User: The target is an FeS cluster biogenesis domain-containing protein from unclassified Elusimicrobiota.

Target sequence: MSETTQTQNPVVTLTEKAMEKIRHISESDPQSKGKSLRITLEAGGCSGYQYGFSYDDKKEGDQVVGSAGVTVVIDQESAKLLAGSVIGYKEDFGGEGFAIQNPNVKKSCGCGNSVDI

Starting antibody Fv, numbered sequentially along each chain: VH: QVQLQQSGPRLVRPSQTLSLTCAISGDSTSISFYRYSWIRQSPSRGLEWLGRTNSLFGGKNDYAVSVKSRITVNPDTSRNQFTLQLNSVTPEDTALYYCARNMNGLLPGNGFLFDYWGQGTLVTVSS VL: QSALTQPASVSGSPGQSITISCTGTSSIVGDYFYVNWYQQHPDKAPKVLLYEVSKRPSGVSSRFSGSKSGNTASLTISGLQAEDQADYHCSSPVSRYSLVFGGGTKLTVL

This is the structural model for those sequences.
Amino acid sequence: MSETTQTQNPVVTLTEKAMEKIRHISESDPQSKGKSLRITLEAGGCSGYQYGFSYDDKKEGDQVVGSAGVTVVIDQESAKLLAGSVIGYKEDFGGEGFAIQNPNVKKSCGCGNSVDI
Amino acid sequence: QVQLQQSGPRLVRPSQTLSLTCAISGDSTSISFYRYSWIRQSPSRGLEWLGRTNSLFGGKNDYAVSVKSRITVNPDTSRNQFTLQLNSVTPEDTALYYCARNMNGLLPGNGFLFDYWGQGTLVTVSS
Amino acid sequence: QSALTQPASVSGSPGQSITISCTGTSSIVGDYFYVNWYQQHPDKAPKVLLYEVSKRPSGVSSRFSGSKSGNTASLTISGLQAEDQADYHCSSPVSRYSLVFGGGTKLTVL
Repeated sequence: MSETTQTQNPVVTLTEKAMEKIRHISESDPQSKGKSLRITLEAGGCSGYQYGFSYDDKKEGDQVVGSAGVTVVIDQESAKLLAGSVIGYKEDFGGEGFAIQNPNVKKSCGCGNSVDI
Repeated sequence: QVQLQQSGPRLVRPSQTLSLTCAISGDSTSISFYRYSWIRQSPSRGLEWLGRTNSLFGGKNDYAVSVKSRITVNPDTSRNQFTLQLNSVTPEDTALYYCARNMNGLLPGNGFLFDYWGQGTLVTVSS
Repeated sequence: QSALTQPASVSGSPGQSITISCTGTSSIVGDYFYVNWYQQHPDKAPKVLLYEVSKRPSGVSSRFSGSKSGNTASLTISGLQAEDQADYHCSSPVSRYSLVFGGGTKLTVL
């Protein structure tokens, strides 16, 4: 008997704080109803790739992450670039927002929106 | 393509409230995921950042110290728009007002890089 | 005035190089990584020219370059062209919550 194993990139994970913030956004924004938070890395920006955020339907081949009413979807190509990332939330001296600790990043811009992988 | 469309009165009397609206359209534009600012421009002061939305971060909007006691920025996520209210205006508030998107999106950062701007609204404060 | 100082005007002839300075107070030095430049033609909104001192967005000519030394960021325009005639603004955060612009520089192409 052969076992069929999905080829997957290392999991993108969310911290508890990040999930709390995403849940709050979803509960307070009517445009999120029935949608997931989509995170992308697209060619562009100063360092080769640029993060994007939108509400979207889950699609075939998406990596799906989150629990307890939080759903984040990542397309297959973005999932390769984000492999093993931890998405947290920061509200400290360095700024407020979702902090993406991406082990694949070689360099990021000072604005934080572009990365070199 | 991202577009920011401004609307609102162009003449305001002293001591009244200046009120402008910025409607946002295009991909990756939701006020839930991006911060948006009001910036004004006058011959005497050049460009002046006034404030920005920050509602998603469970927090307060950020306002420039110079207008902090008089300004309110109101996000409206259902219409994907935000407003400027500037109370108790004087002729020194006469300026070309812009709305603009902060490029950072949801990411932490202290950059104020504005990649998309509205068309501008010249508001005159006089009697 | 502004915490960022720019010359009020600069001029140059087609084909020359010119430099526009943006000098901050000591309180801004820690934020110099976010010195951004905007180009503004008459009756138009500013558009991003450079960010993080020297980085160019897609679509901005390599004739525009940026540098920094101490408290001064510089925008250099090489091979000056008629369409470069515009106002140029620098900006920098002054805290995690707020930002200032320089006073602006009018570039005249002779």

All structures and binding outcomes here are computed predictions, not measurements.

VH S30 grazes target D29 and Q31, VH L107 rests on target Y51, F53, I100 and N113, and VH P108 on target G97, F98 and A99. Briefly: VH S30L, L107Y and P108V, and binding?

Model: No real effect is predicted, so the start remains the running best. VH L30 reaches target F53 and S54, and VH V108 shifts to target C111 and G112. VH Y107 hydrogen-bonds to target D92 and takes over VH L106's backbone bond to target F98. The loop apparently trades one set of contacts for a comparable one.

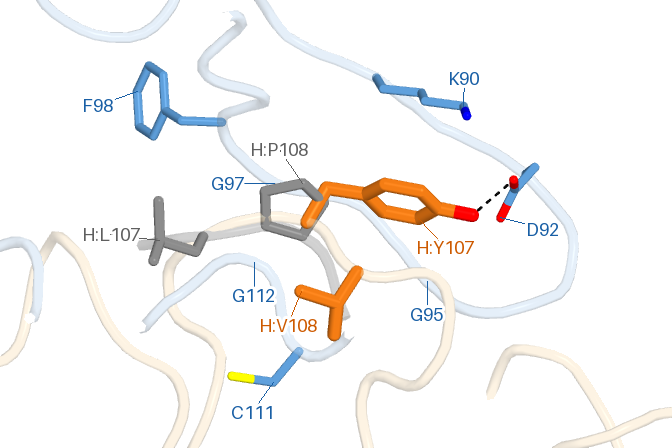
VH L107Y and P108V near target D92, F98 and C111, with old side chains gray, new ones orange and target residues blue. These views use one predicted model apiece and draw its polar contacts as dashes; a bond that most other predictions lack is treated as absent in the text.

User: VH F33 lies against target L37, F53, S54 and Y55, VH M103 skims target Q50 and N113, and VH L106 contacts target F53 and F98. Would swapping the running best for the VH F33M, M103H and L106W variant improve our hit?

Model: No, it is a predicted setback. The variant cannot be placed reliably, so contacts offer no explanation. Tryptophan might be too bulky where the two backbones pair, but that substitution is not isolated.

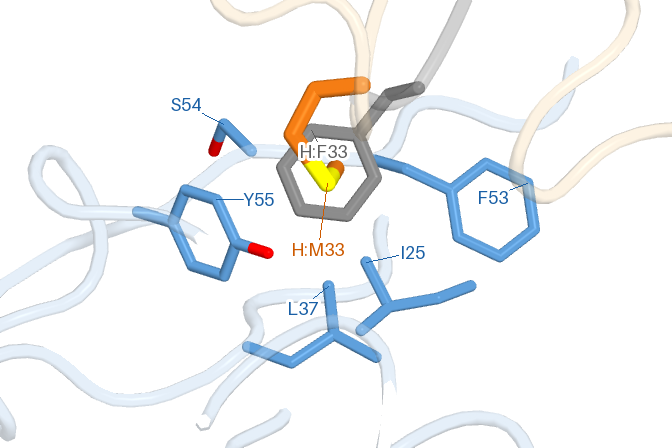
VH F33M beside target L37, F53 and Y55.

User: VH N104 brushes target C111 and N113, and VH G109 target G94, G95 and C111. If we make VH N104W and G109Y, do we lose affinity?

Model: No, predicted affinity is kept, and the running best stands. VH Y109 settles on target C111, while VH W104 makes only glancing contact. VH L107 loses target Y51 and I100, which may offset any gain.

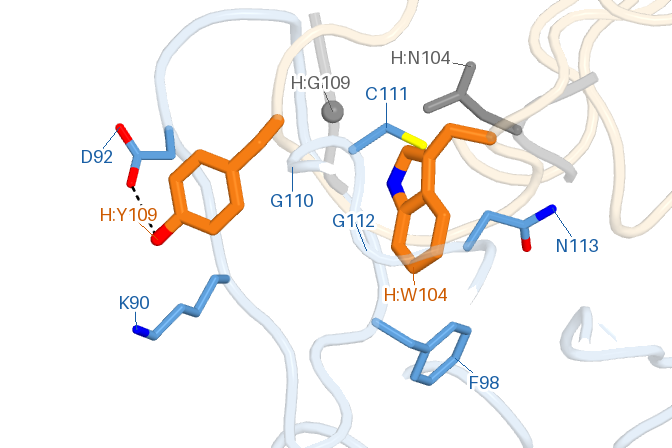
VH N104W and G109Y near target F98, C111 and N113.

User: VL E52 hydrogen-bonds to the backbone of target G110, and VH S30 is just within reach of target D29 and Q31. Does VH S30T with VL E52Y weaken or strengthen binding?

Model: It weakens predicted binding. No dependable pose emerges, so blaming the loss of glutamate's hydrogen bond is only a guess.

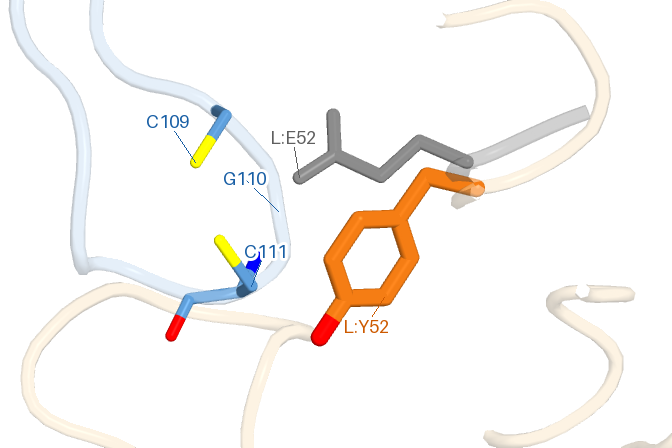
VL E52Y laid onto the earlier design's pose, beside target C109, G110 and C111.

User: VH P108 sits on target G97, F98 and A99, and framework residue VL Y51 on target C46. Does the VH P108Q and VL Y51M variant retain, exceed or fall short of the running best's binding?

Model: It is predicted to exceed it and becomes the running best. In CDR-H3, VH Q108 lies along target K90, E96 and G97, hydrogen-bonds to target D92 and the G95 backbone, and pairs backbones with target F98. VL M51 meets target C111. Glutamine offers a polar side chain and the backbone NH that proline lacks, which plausibly suits this stretch, though either substitution could contribute.

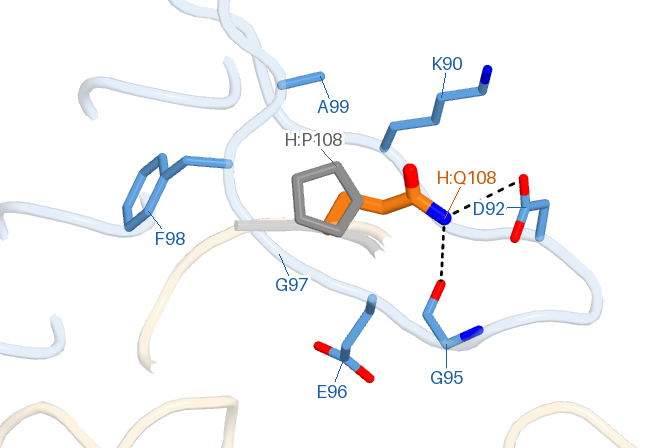
VH P108Q among target K90, D92, G95 and F98.

User: Besides those VH Q108 bonds, VL Y34 bonds to target D92 and touches target F93 and G94, while VL L99 has no lasting contact. Summarise the binding consequence of VH Q108P with VL Y34I and L99A.

Model: Reduced binding is predicted. VH P108 still touches target K90, G97 and F98 but without hydrogen bonds, and neither new VL residue engages the target. Removing both partners of target D92 is a likely cause.

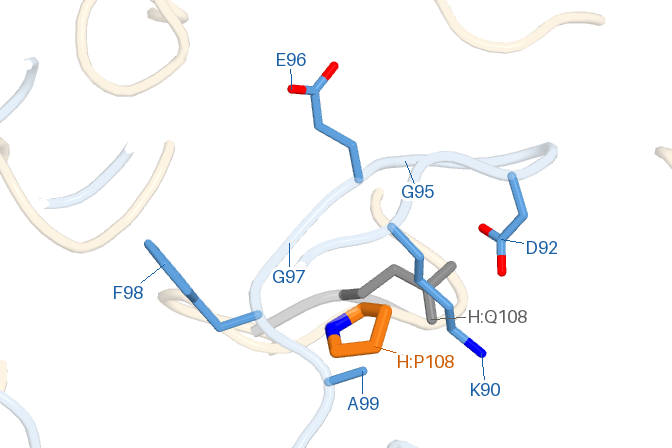
VH Q108P near target D92, G97 and F98.

User: VL I28 makes no consistent contact, and VL P93 leans on target F93. Briefly: VL I28Y plus P93I, and binding?

Model: Essentially no predicted effect, so neither is kept. VL Y28 stays unengaged, and VL I93 seems simply to replace one nonpolar contact with target F93 by another.

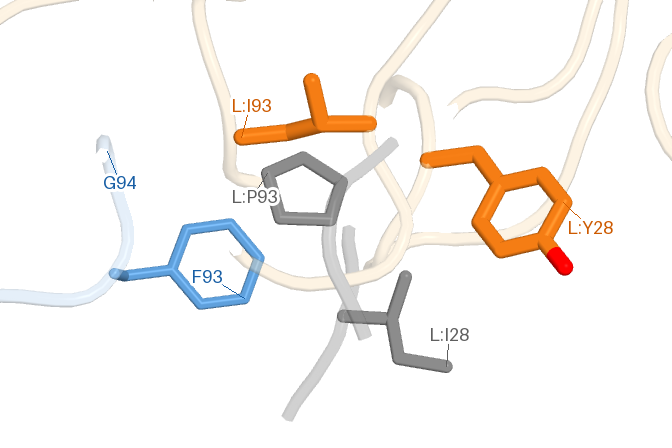
VL P93I and I28Y, with target F93 and G94.

User: VH G109 skims target G94 and G95, and VL P93 touches target F93. Would moving to the VH G109S and VL P93W variant improve our hit?

Model: No, the predictions show a setback. VH S109 bonds to the backbone of target C111 and VL W93 covers target F93 and G94, but VL Y34 loses target F93. Since an earlier variant tolerated tyrosine at VH 109, crowding by tryptophan seems the likelier cause.

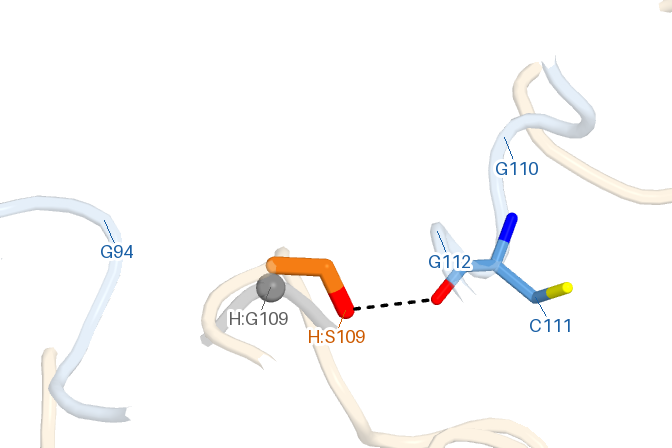
VH G109S near target G94, G110 and C111.

User: VH L106 contacts target F53 and F98. VL R96 lies along target E91, D92 and F93, forming a salt bridge with the glutamate. If we make VH L106I and VL R96K, do we lose affinity?

Model: No, modelled affinity holds, and the running best is unchanged. VH I106 preserves leucine's contacts, including the backbone bond. VL K96 gives up the salt bridge but bonds to the backbone of target D92 and touches target F93 and G95. These conservative substitutions appear to fill similar roles.

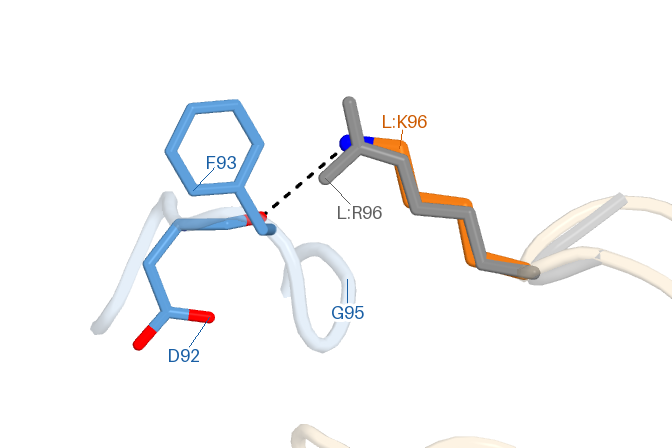
VL R96K near target D92, F93 and G95, with the old binder laid onto the new pose.

User: VL Y32 and VL P93 both rest against target F93. Does VL Y32E with P93N weaken or strengthen binding?

Model: Neither; predicted binding is steady, and they are not carried forward. Both polar replacements still touch target F93, suggesting that these positions need not be hydrophobic.

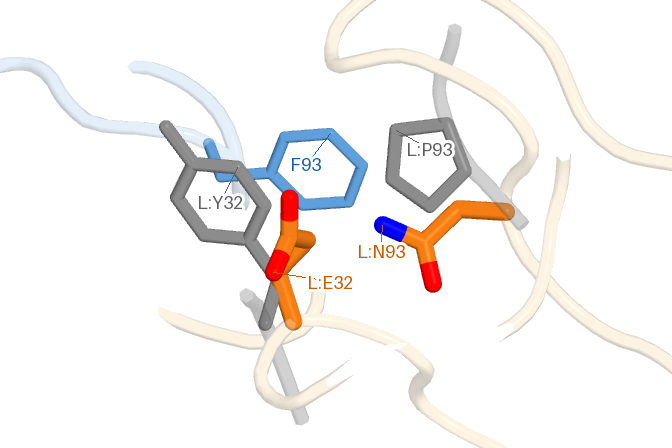
VL Y32E and P93N around target F93.

User: VH S32 hydrogen-bonds to target D29, and VH L107 nestles among target Y51, F53, F98, I100 and N113. Does the VH S32Y and L107M variant retain, exceed or fall short of the running best's binding?

Model: It exceeds it in the predictions, and both substitutions carry forward. VH Y32 lies against target D29, which now bonds to VH S30. VH M107 keeps the same neighbours as leucine. Its flexible chain may fit this largely aromatic patch better, though the contacts do not settle which substitution helps.

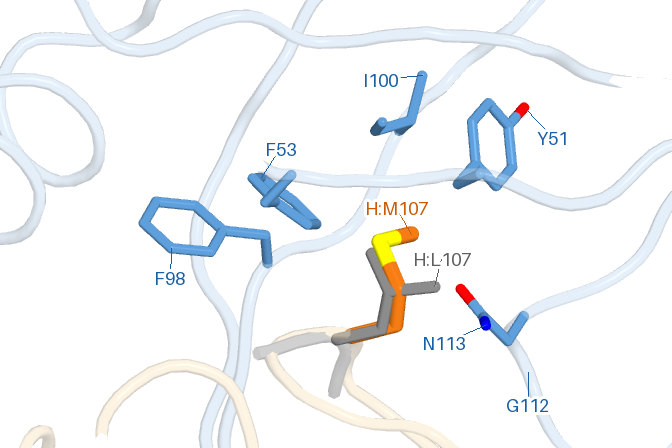
VH L107M among target Y51, F53, F98 and I100.

User: VH S30 bonds to target D29, VH L56 grazes target H24 and I25, and VH G109 brushes target G94, G95 and C111. Summarise the binding consequence of VH S30N, L56V and G109Y.

Model: Predicted binding is greatly reduced. VH N30 bonds to target D29 and Q31, VH Y109 meets target C111, and VH V56 loses touch while neighbouring VH F57 gains target K21, I25 and F98. These contacts do not explain so large a drop.

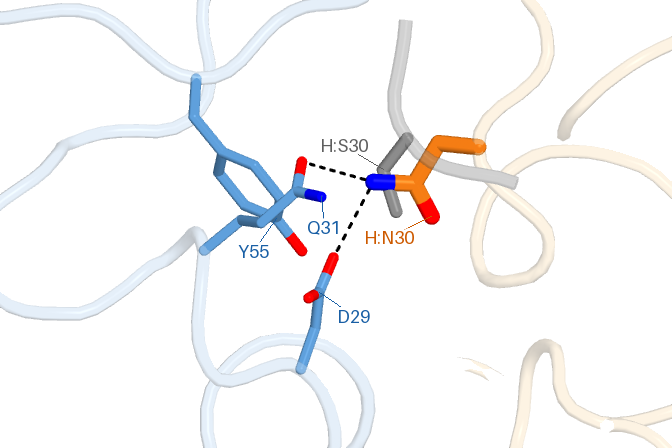
VH S30N beside target D29, Q31 and Y55.

User: VH L113 scarcely reaches target C111, and VL S27 has no stable contact. VL R96 pairs with the charge of target E91 and touches target F93. Briefly: VH L113V with VL S27L and R96Y, and binding?

Model: They impair predicted binding. VH V113 touches target N113, VL L27 remains unengaged, and VL Y96 lies on target F93 and G94 without the salt bridge. Lysine was tolerated without that bridge too, so positive charge near target E91 and D92 may matter more than the specific pairing.

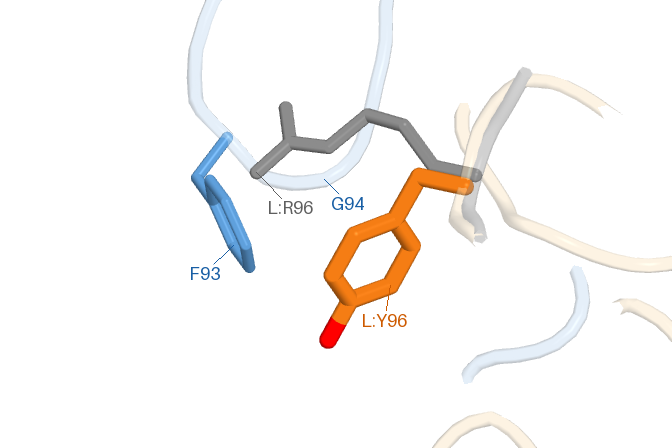
VL R96Y near target F93 and G94, with the old binder laid onto the new pose.

User: VH N110 skims target G94 and G110, while VL Y32 and VL P93 contact target F93. Would the variant with VH N110W and VL Y32H and P93A improve our hit?

Model: No, it is a lateral change in the predictions and is not adopted. VH W110 bonds to the backbone of target F93 and rests on target G94, perhaps compensating as both VL positions disengage.

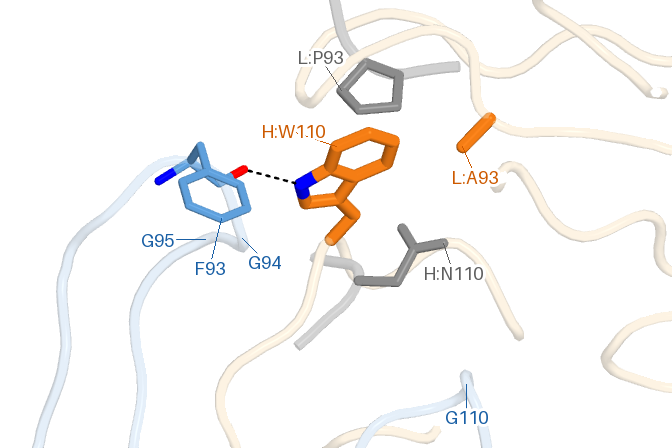
VH N110W and VL P93A near target F93 and G94.

User: VH Y32 rests on target D29, VH F33 covers target L37, F53, S54 and Y55, and VH G111 pairs backbones with target G94. If we make VH Y32S, F33L and G111Q, do we lose affinity?

Model: No, we gain predicted affinity, making this the running best. VH S32 bonds to target D29 and Y55, VH L33 keeps phenylalanine's partners, and VH Q111 meets target G110. VH S30 also gains target Y55, and VH Y34 target F53. Smaller side chains may let CDR-H1 sit closer, although the three substitutions cannot be separated.

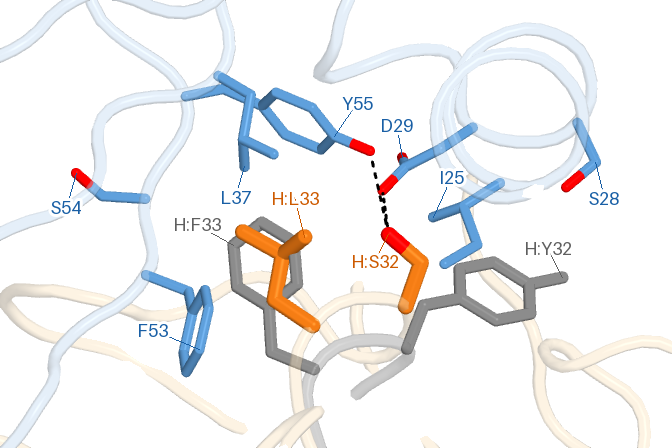
VH F33L and Y32S against target D29, L37, F53 and Y55.

User: VH G105 lightly touches target F53, as VH N110 does target G94. Does VH G105V with N110T weaken or strengthen binding?

Model: It sharply weakens predicted binding. VH V105 presses on target F53 and bonds through its backbone to target N113, while VH T110 only grazes target G110 and C111. VH M107 loses target Y51, F53 and F98, suggesting that valine displaces it from the aromatic patch, though threonine may contribute.

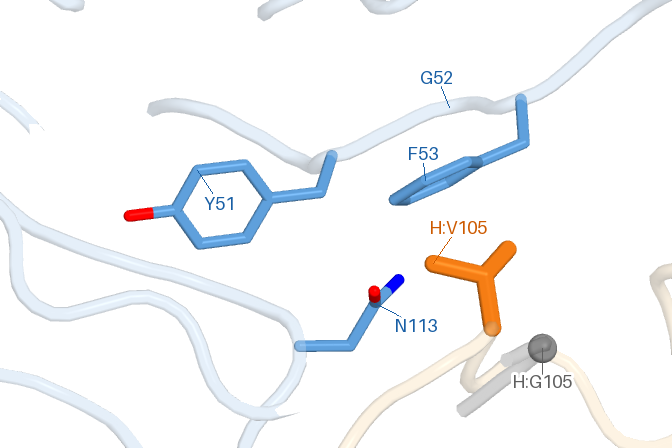
VH G105V near target Y51, F53 and N113.

User: Which design is best overall, and what does this target want from a binder?

Model: The best carries VH F33L, L107M, P108Q and G111Q with VL Y51M. It is predicted to bind far better than the start, with a confidently modelled interface.

Final design: VH: QVQLQQSGPRLVRPSQTLSLTCAISGDSTSISLYRYSWIRQSPSRGLEWLGRTNSLFGGKNDYAVSVKSRITVNPDTSRNQFTLQLNSVTPEDTALYYCARNMNGLMQGNQFLFDYWGQGTLVTVSS VL: QSALTQPASVSGSPGQSITISCTGTSSIVGDYFYVNWYQQHPDKAPKVLLMEVSKRPSGVSSRFSGSKSGNTASLTISGLQAEDQADYHCSSPVSRYSLVFGGGTKLTVL

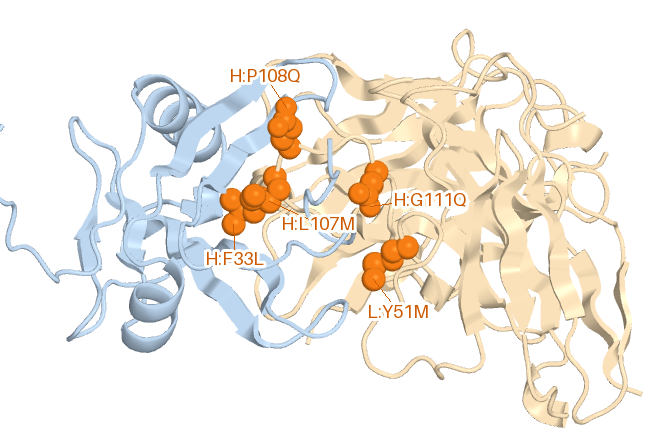
The whole final complex, with the target pale blue, the binder pale orange and side chains that differ from the start as orange spheres.

The predictions favor medium-sized hydrophobic side chains against the target's strands: leucine at VH 33 on target L37, F53 and Y55, leucine or isoleucine at VH 106 on target F53 and F98, and methionine at VH 107 among target Y51, F53, F98 and I100.

For the acidic loops they favor polar partners: serines at VH 30 and 32 for target D29, glutamine at VH 108 for target D92 and the nearby backbone, and arginine or lysine at VL 96. VH Q111, VL M51 and VL E52 line the target's cysteine-bearing loops, while VL 32 and 93 accept varied residues.

They lean against proline at VH 108, valine replacing VH G105, tryptophan at VH 106 or VL 93, tyrosine at VL 52 or 96, and the VH S30N, L56V and G109Y combination. Every variant combines substitutions, so each single-position preference remains an inference.